# Design review: a minibinder for an excisionase-family protein

The target was a DNA binding domain-containing protein of the excisionase family, from Trichlorobacter thiogenes.

Target sequence: MVFKKCEFVTIPMVANRLGVVPSTVKKLIADGKLTAFRFGFSKRSYILKADVERISTCEEESDDEIDNRQ

Starting binder sequence: SEEDVFKPEDLEKELKKFARKALKKAKKSRKKAKKILKILESDKKSFEKMLEVLKKEDPEMAEKVERQYKRLLKLIKKVKKILKELENAS

Backbone model:
Amino acid sequence: MVFKKCEFVTIPMVANRLGVVPSTVKKLIADGKLTAFRFGFSKRSYILKADVERISTCEEESDDEIDNRQ
Amino acid sequence: SEEDVFKPEDLEKELKKFARKALKKAKKSRKKAKKILKILESDKKSFEKMLEVLKKEDPEMAEKVERQYKRLLKLIKKVKKILKELENAS
Repeated sequence: MVFKKCEFVTIPMVANRLGVVPSTVKKLIADGKLTAFRFGFSKRSYILKADVERISTCEEESDDEIDNRQ
Repeated sequence: SEEDVFKPEDLEKELKKFARKALKKAKKSRKKAKKILKILESDKKSFEKMLEVLKKEDPEMAEKVERQYKRLLKLIKKVKKILKELENAS
């Protein structure tokens, strides 16, 4: 691991990276799948980039099987 | 910049701008002071959670963010004082 730094990104950047609309990103935050820090004084949310990377990896696994909507 | 990445300097600018407006609005009514305080108390929790992560992962950024957290705490004290004065004046 080259980096020891913590990085945060905004909802639009997460939406672009995951290929989803911003409302889907907000749902992921509400479900606890993304760690977000919301600041009402600026009306901005900052999302831990490591969580986005984790979801990108898990999303590949999930797409195949896990929900299996019976 | 081209990347939409978190910068502590943006927090400083946004918080200073909000603080000016918030203090002016809080003096006008109890309702506005209470609404502002609700925002600030929520933001306090957000800062605390962010600092918990940063102190472990990026202490240099943690120091920058902590300065803004302390600024927020001072603002909360000011708004609480204003709210108390408005309640006493009525």

All complexes described here were modeled, and all binding outcomes were predicted from them rather than measured.

## E14L

Replacing E14 with leucine in the binder's first helix left predicted binding essentially unchanged from the starting design. The glutamate had rested against target loop residues F41 and S42, and leucine kept those contacts while also reaching target R44. Trading the charge for a hydrophobic side chain apparently brought no net gain, so the starting design remained the current lead.

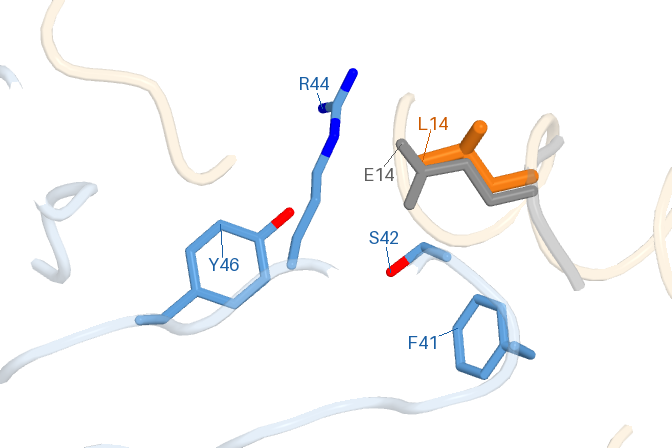
E14L beside target F41, S42, R44 and Y46, with the old side chain in gray, the new one in orange and target residues in blue. These views use one predicted model apiece and draw its polar contacts as dashes; only those that persist from model to model count as bonds in the text.

## F18W and D43H

The variant combining F18W in helix 1 with D43H in helix 2 ranked far worse than the current lead. Binder F18 had touched target F41, while binder D43 lay along target F39, G40 and F41 and hydrogen-bonded to the backbone of the latter two. The variant could not be placed reliably on the target. Larger rings may have crowded this loop, but their effects could not be separated.

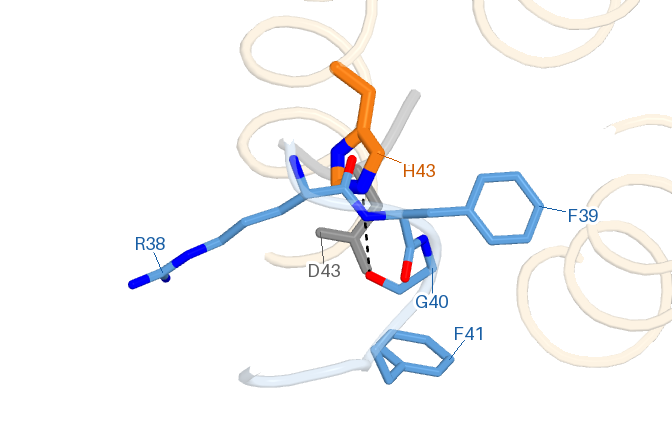
D43H with target R38, F39, G40 and F41.

## F6W and D43N

Predicted binding was much weaker with F6W, in the binder's N-terminal loop, together with D43N. Tryptophan preserved the backbone hydrogen bond to target F8 and the contacts with target F8 and Y46. Asparagine still bonded to the backbone of target G40 but lost its hold on F41.

The binder also shifted: its L11 and E14 left the target's F41 loop, while its N-terminal segment gained contacts with target E7 and T10. A neutral amide may anchor that loop less well than a carboxylate, although F6W could have contributed.

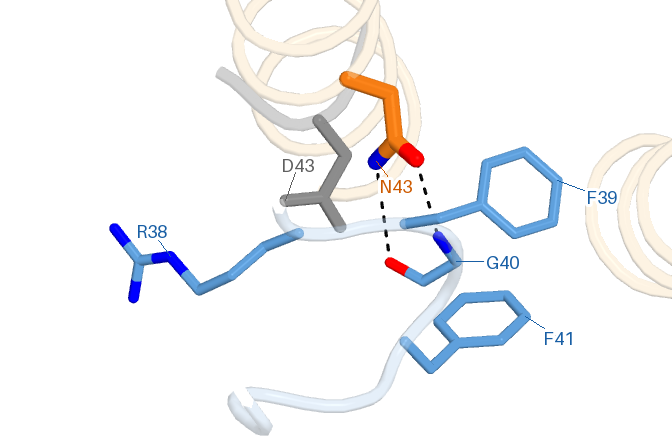
D43N alongside the target segment from R38 to F41.

## L15W and L54F

Introducing L15W and L54F produced a far poorer predicted binder. Binder L15, in helix 1, had met target F41, and binder L54, late in helix 2, had lain against target C6 and F8. No dependable arrangement of the new complex emerged. Either aromatic may have been too bulky for a space that suited leucine.

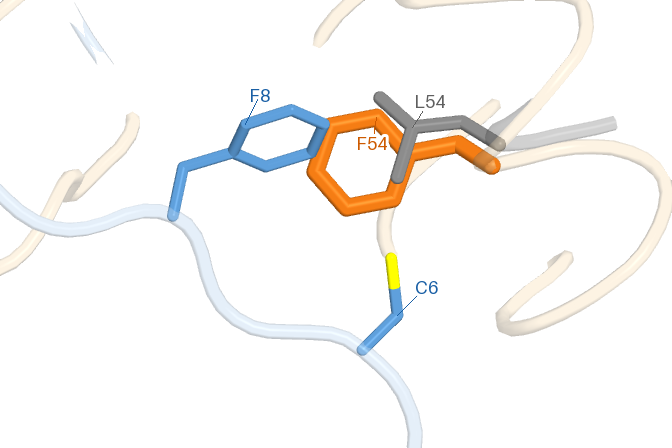
L54F near target C6 and F8.

## F18Y and D43N

Pairing F18Y with D43N greatly reduced predicted binding. Both original binder residues had contacted target F41, and the variant's position was too uncertain to show what replaced those contacts. This second setback involving D43N strengthened the suspicion that aspartate mattered, though putting a tyrosine hydroxyl near a hydrophobic contact could have carried its own cost.

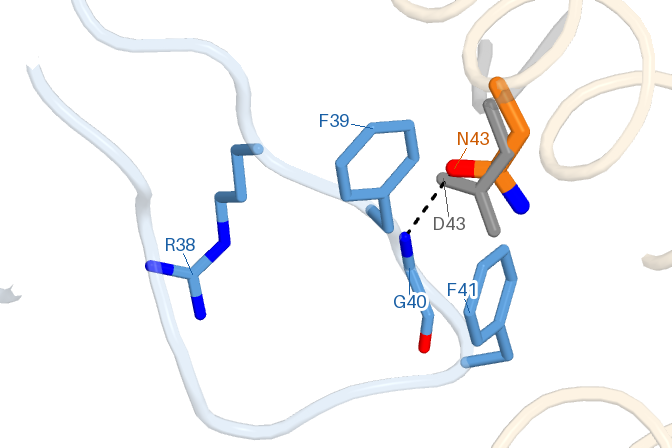
D43N with target residues R38, F39, G40 and F41.

## F6Y and M50L

With F6Y and M50L, the design ranked far worse. Tyrosine retained the phenylalanine's interactions, reached target T10 and hydrogen-bonded to target R44. In helix 2, leucine met the same target aromatics as methionine had: F8, F37 and F39.

Elsewhere, some contacts formed while others disappeared, including those of binder L54 with target F8 and binder E57 with target C6. The contacts did not clearly explain so large a decline. Branched leucine may have fitted among the rings less well than flexible methionine, but neither replacement was tested alone.

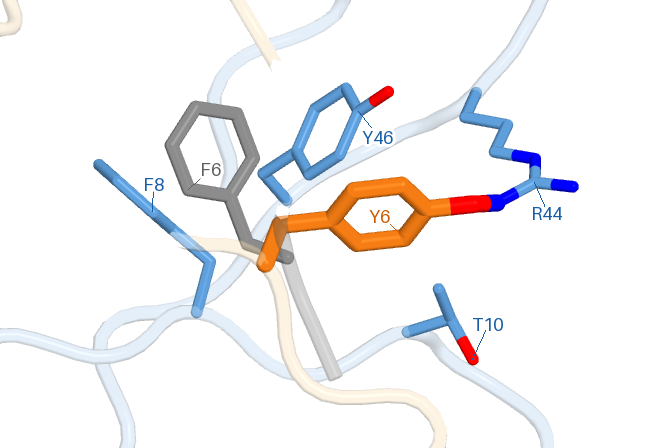
F6Y among target F8, T10, R44 and Y46.

## F6L and E14D

The combination of F6L and E14D improved predicted binding. Binder L6 kept the backbone hydrogen bond to target F8 and still touched F8 and Y46, so an aromatic ring was not required for those contacts. Binder D14, like the longer glutamate, lay against target F41 and S42.

A backbone hydrogen bond also appeared between binder D4 and target T10. The smaller side chains may have let the N-terminal loop settle more closely along the target, though the credit belonged to the pair. This variant became the current lead, and both replacements were carried forward.

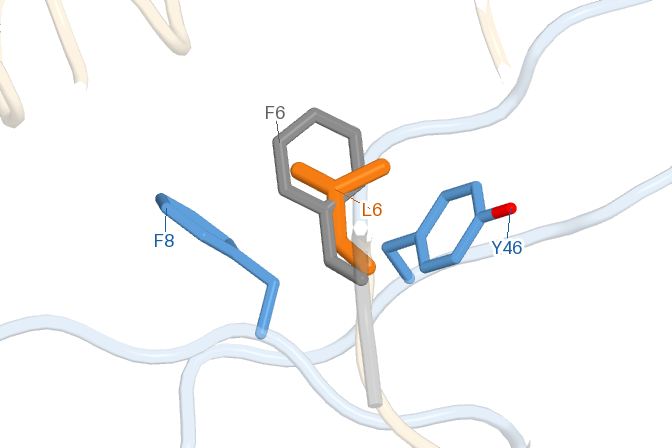
F6L next to target F8 and Y46.

## S46V

S46V, in helix 2, made a poorer predicted binder than the new lead. Serine had hydrogen-bonded to the backbone of target strand residue R38 and touched F39. Valine contacted target F37, R38 and F39 but had no hydroxyl to make the bond. A small polar group appeared to suit this stretch of exposed backbone better than a branched hydrophobic one.

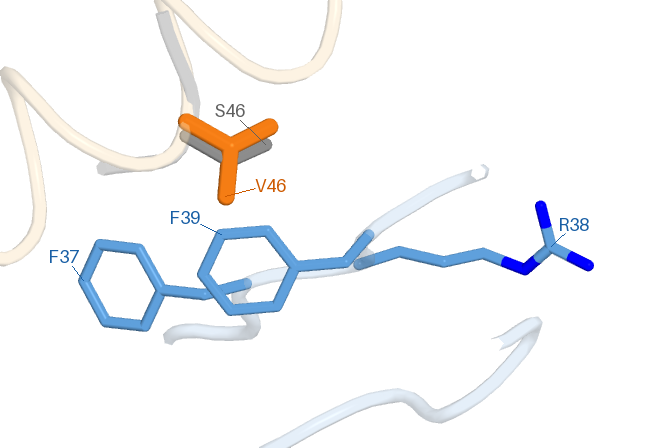
S46V beside target F37, R38 and F39.

## V5T

Predicted binding was about the same after V5T in the N-terminal loop. Valine and the similarly shaped threonine both only grazed target E7, F8 and V9, which probably made the added hydroxyl unimportant. Binder D58 gained a hydrogen bond to the backbone of target C6 without evident benefit, and the replacement was not kept.

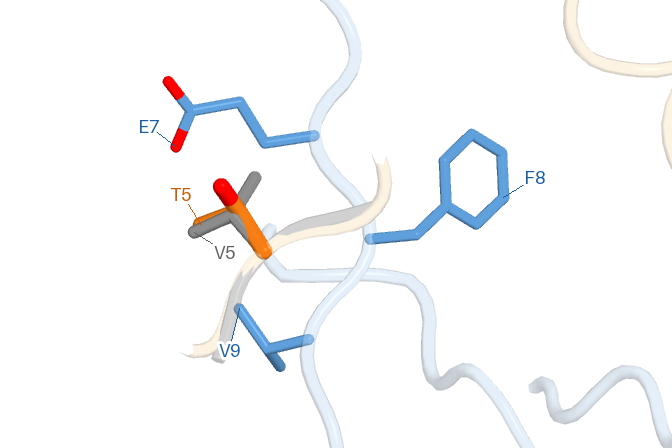
V5T with target E7, F8 and V9.

## E3V and F47W

Together, E3V and F47W were predicted to destabilize the complex. Binder E3, near the N-terminus, had brushed target T10 and R44, whereas valine made no lasting contact. In helix 2, tryptophan met target F39 and F41 just as phenylalanine had. The larger ring may have fitted less comfortably, or the lost negative charge near target R44 may have mattered; the contacts did not decide between these readings.

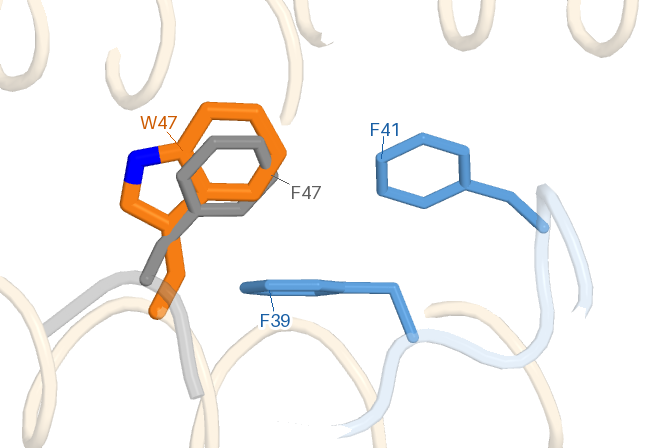
F47W against target F39 and F41.

## L72F

The helix 3 replacement L72F ranked worse than the current lead. Leucine had made no persistent contact with the target, and phenylalanine reached target F41. Binder L6 and L11 also gained contacts, but the backbone hydrogen bond between binder D4 and target T10 was lost. Fitting another ring beside target F41 may have disturbed the interface more than the added contact was worth.

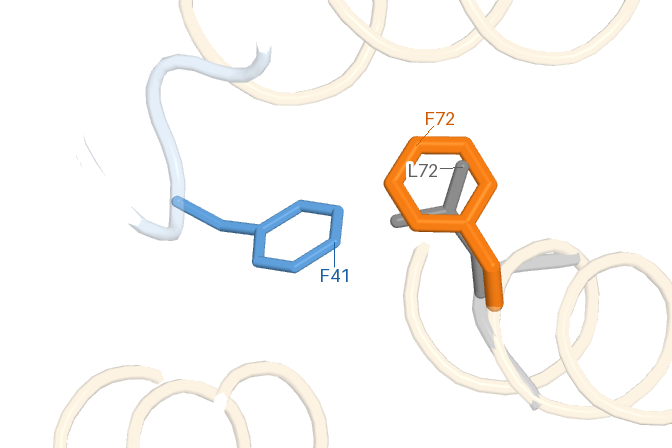
L72F and target F41.

## D43E and K49V

Predicted binding fell sharply with D43E and K49V, both in helix 2. Binder D43 had bonded to the backbone of target G40 and F41, and binder K49 had lain against target F37. The modeling gave no trustworthy placement for the variant. Glutamate kept the charge but may have carried it too far for the loop's backbone, while valine may have been too short to cover target F37.

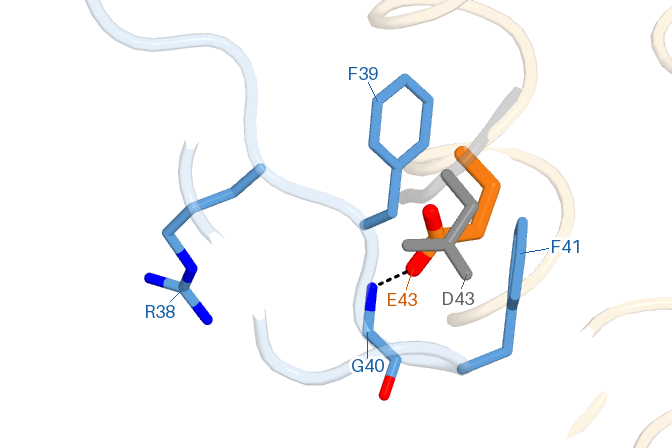
D43E by target R38, F39, G40 and F41.

## M50Y

On its own, M50Y gave a far poorer predicted binder. Methionine had nestled among target F8, F37 and F39, and with tyrosine the binder had no well-defined position on the target. Aromatic neighbors did not make this a good site for another ring. The likely reason was that a flexible, nonpolar chain could follow the space between them, whereas a rigid ring with a hydroxyl could not.

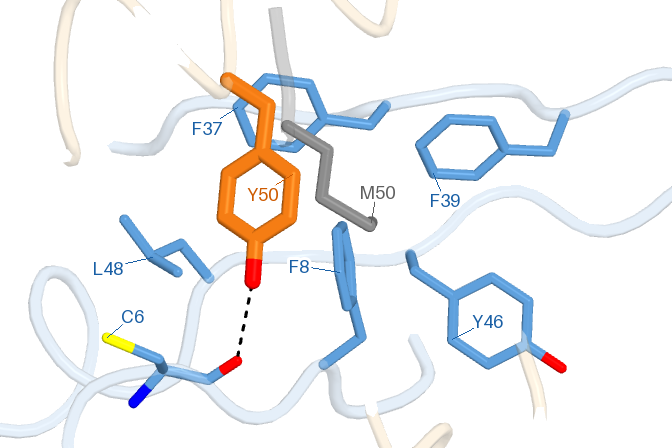
M50Y amid target C6, F8, F37, F39, Y46 and L48.

## F18V and M50Y

Combining F18V with M50Y also ranked far worse than the current lead. The replacements shrank a binder side chain beside target F41 and enlarged the one among target F8, F37 and F39, and the resulting complex was too uncertain to interpret. Because M50Y alone had caused a large decline, this variant showed only that F18V did not rescue it.

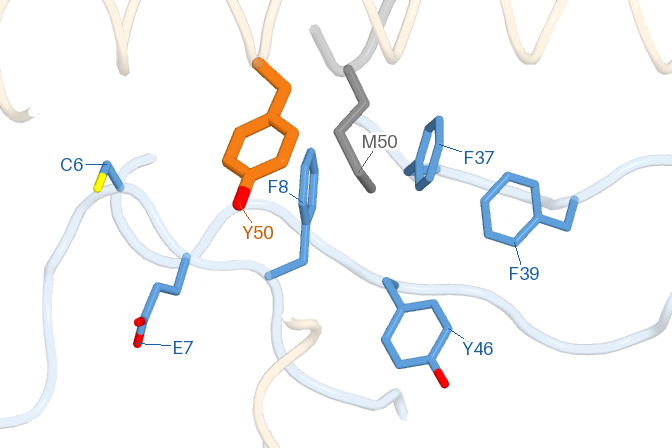
M50Y with target C6, E7, F8, F37, F39 and Y46.

## L15V and L54D

L15V with L54D made predicted binding much weaker. Binder V15 still touched target F41, while binder D54 kept leucine's contact with target F8 but lost C6. Placing a carboxylate against a nonpolar patch was probably costly, since it would give up water without gaining a polar partner. The shorter valine may also have loosened the fit around target F41.

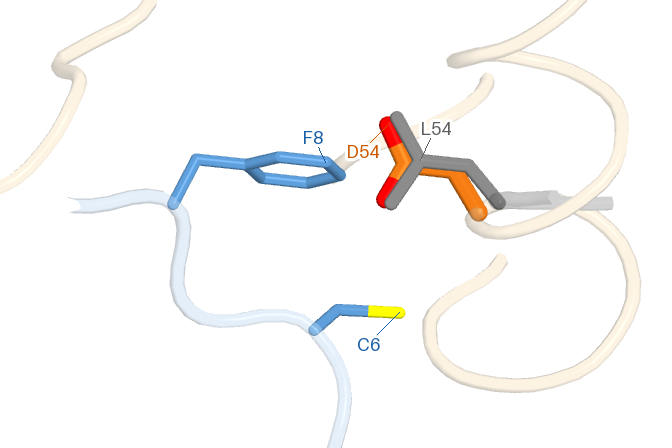
L54D beside target C6 and F8.

## S46E

The S46E variant ranked worse than the current lead. Like serine, glutamate hydrogen-bonded to the backbone of target R38, and it spread its contacts across target F37, R38 and F39. Keeping a hydrogen bond was therefore not sufficient. Taken with S46V, the result suggested that serine's small size mattered where helix 2 passed close to the target strand.

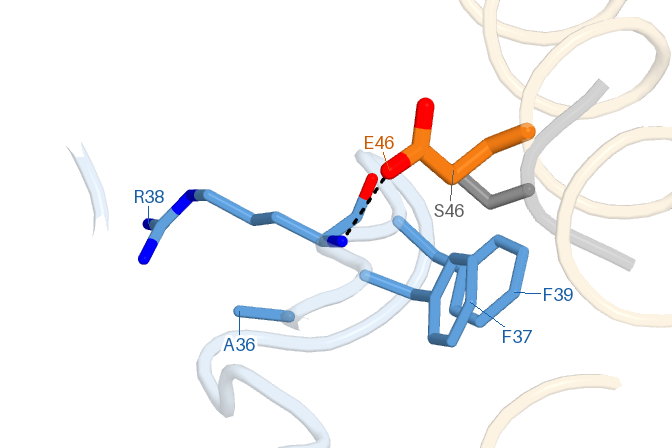
S46E along target A36, F37, R38 and F39.

## D4Q and L54F

D4Q and L54F together were predicted to destabilize the complex severely. Binder D4 had touched target helix residue M13 and shared a backbone hydrogen bond with target T10, while binder L54 had covered target C6 and F8. The new contacts could not be established with confidence. L54F had now appeared in two large declines, which cast suspicion on it without isolating it.

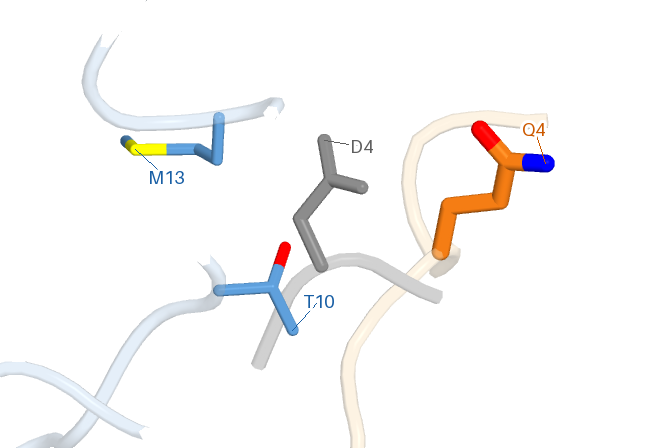
D4Q near target T10 and M13, with the variant superimposed on the earlier design's pose.

## L15F and L54Y

The variant carrying L15F and L54Y was a much poorer predicted binder. Phenylalanine maintained the contact with target F41, and tyrosine kept target C6 and F8 while adding a hydrogen bond to the C6 backbone. Binder L6 and L11 gained contacts too, but binder D4 lost both target T10 and M13. The larger rings may have altered how the binder sat, at the expense of its N-terminal loop.

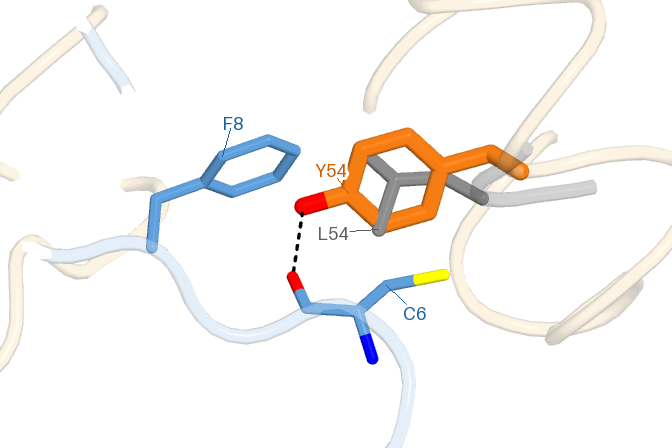
L54Y with target C6 and F8.

## D4G

Predicted binding became stronger with D4G in the N-terminal loop. Glycine gave up the contact with target M13 but preserved the hydrogen bond to target T10, which required only backbone atoms. Binder L6 now also reached target T10 and R44, and binder L11 reached target F39. Glycine's conformational freedom, or the removal of a charge beside nonpolar M13, may have let the loop lie more comfortably against the target. This variant became the current lead.

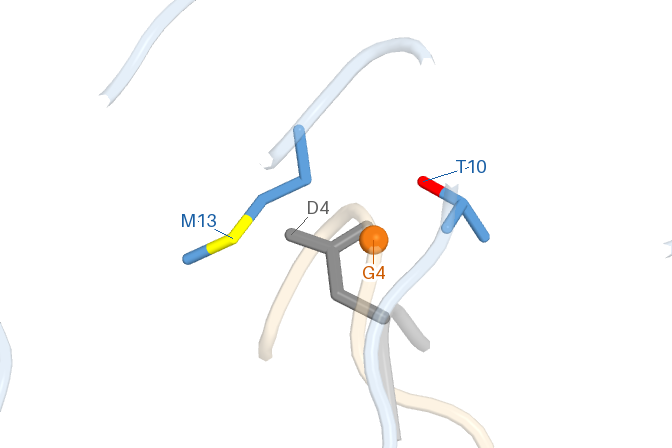
D4G beside target T10 and M13.

## The design with D4G, F6L and E14D

The best design overall carried D4G, F6L and E14D. It ranked far better than the starting design, and its interface was predicted with confidence.

Final binder sequence: SEEGVLKPEDLEKDLKKFARKALKKAKKSRKKAKKILKILESDKKSFEKMLEVLKKEDPEMAEKVERQYKRLLKLIKKVKKILKELENAS

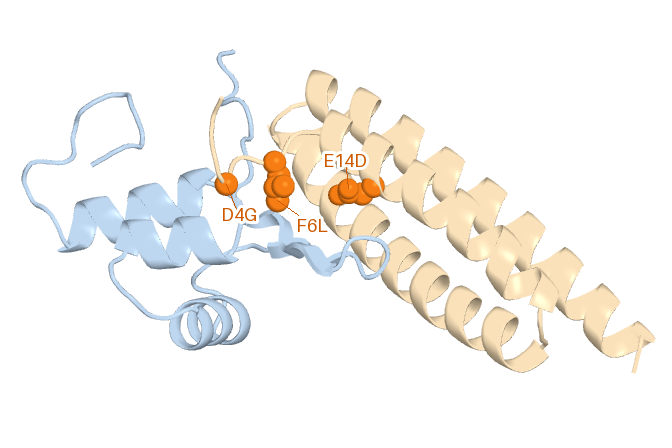
The whole final complex, with the target in pale blue, the binder in pale orange and the side chains that differ from the start as orange spheres.

## What the predictions favored

The modeled interface centered on the target's phenylalanines. Binder L11, L15, F18 and F47 surrounded target F41, with L11 and F47 also meeting F39. Binder M50 sat among target F8, F37 and F39, binder K49 and V53 covered target F37, and binder L54 lay against target C6 and F8. The predictions favored keeping these side chains, with the clearest evidence for methionine over tyrosine at binder position 50. Support for leucine at 15 and 54 and phenylalanine at 18 and 47 came only from paired replacements.

Short polar side chains suited the target's exposed backbone. Binder S46, bonded to target R38, outranked both valine and glutamate. Binder D43 held target G40 and F41, and every variant that changed it ranked far worse, although each carried a second replacement.

In the binder's N-terminal loop, the predictions favored glycine at 4 and leucine at 6, which paired through their backbones with target T10 and F8. The leucine was favored in combination with binder D14, which formed a salt bridge with target R44 in the final model. Binder positions 5 and 14 tolerated threonine and leucine, respectively, without gain.

The predictions argued against new or larger aromatic rings around the target's phenylalanines, against bigger side chains at binder position 46 and, less directly, against a charge at 54 or any change at 43. Several variants gained contacts and still ranked worse, so a close fit and intact backbone hydrogen bonds appeared to matter more than added bulk.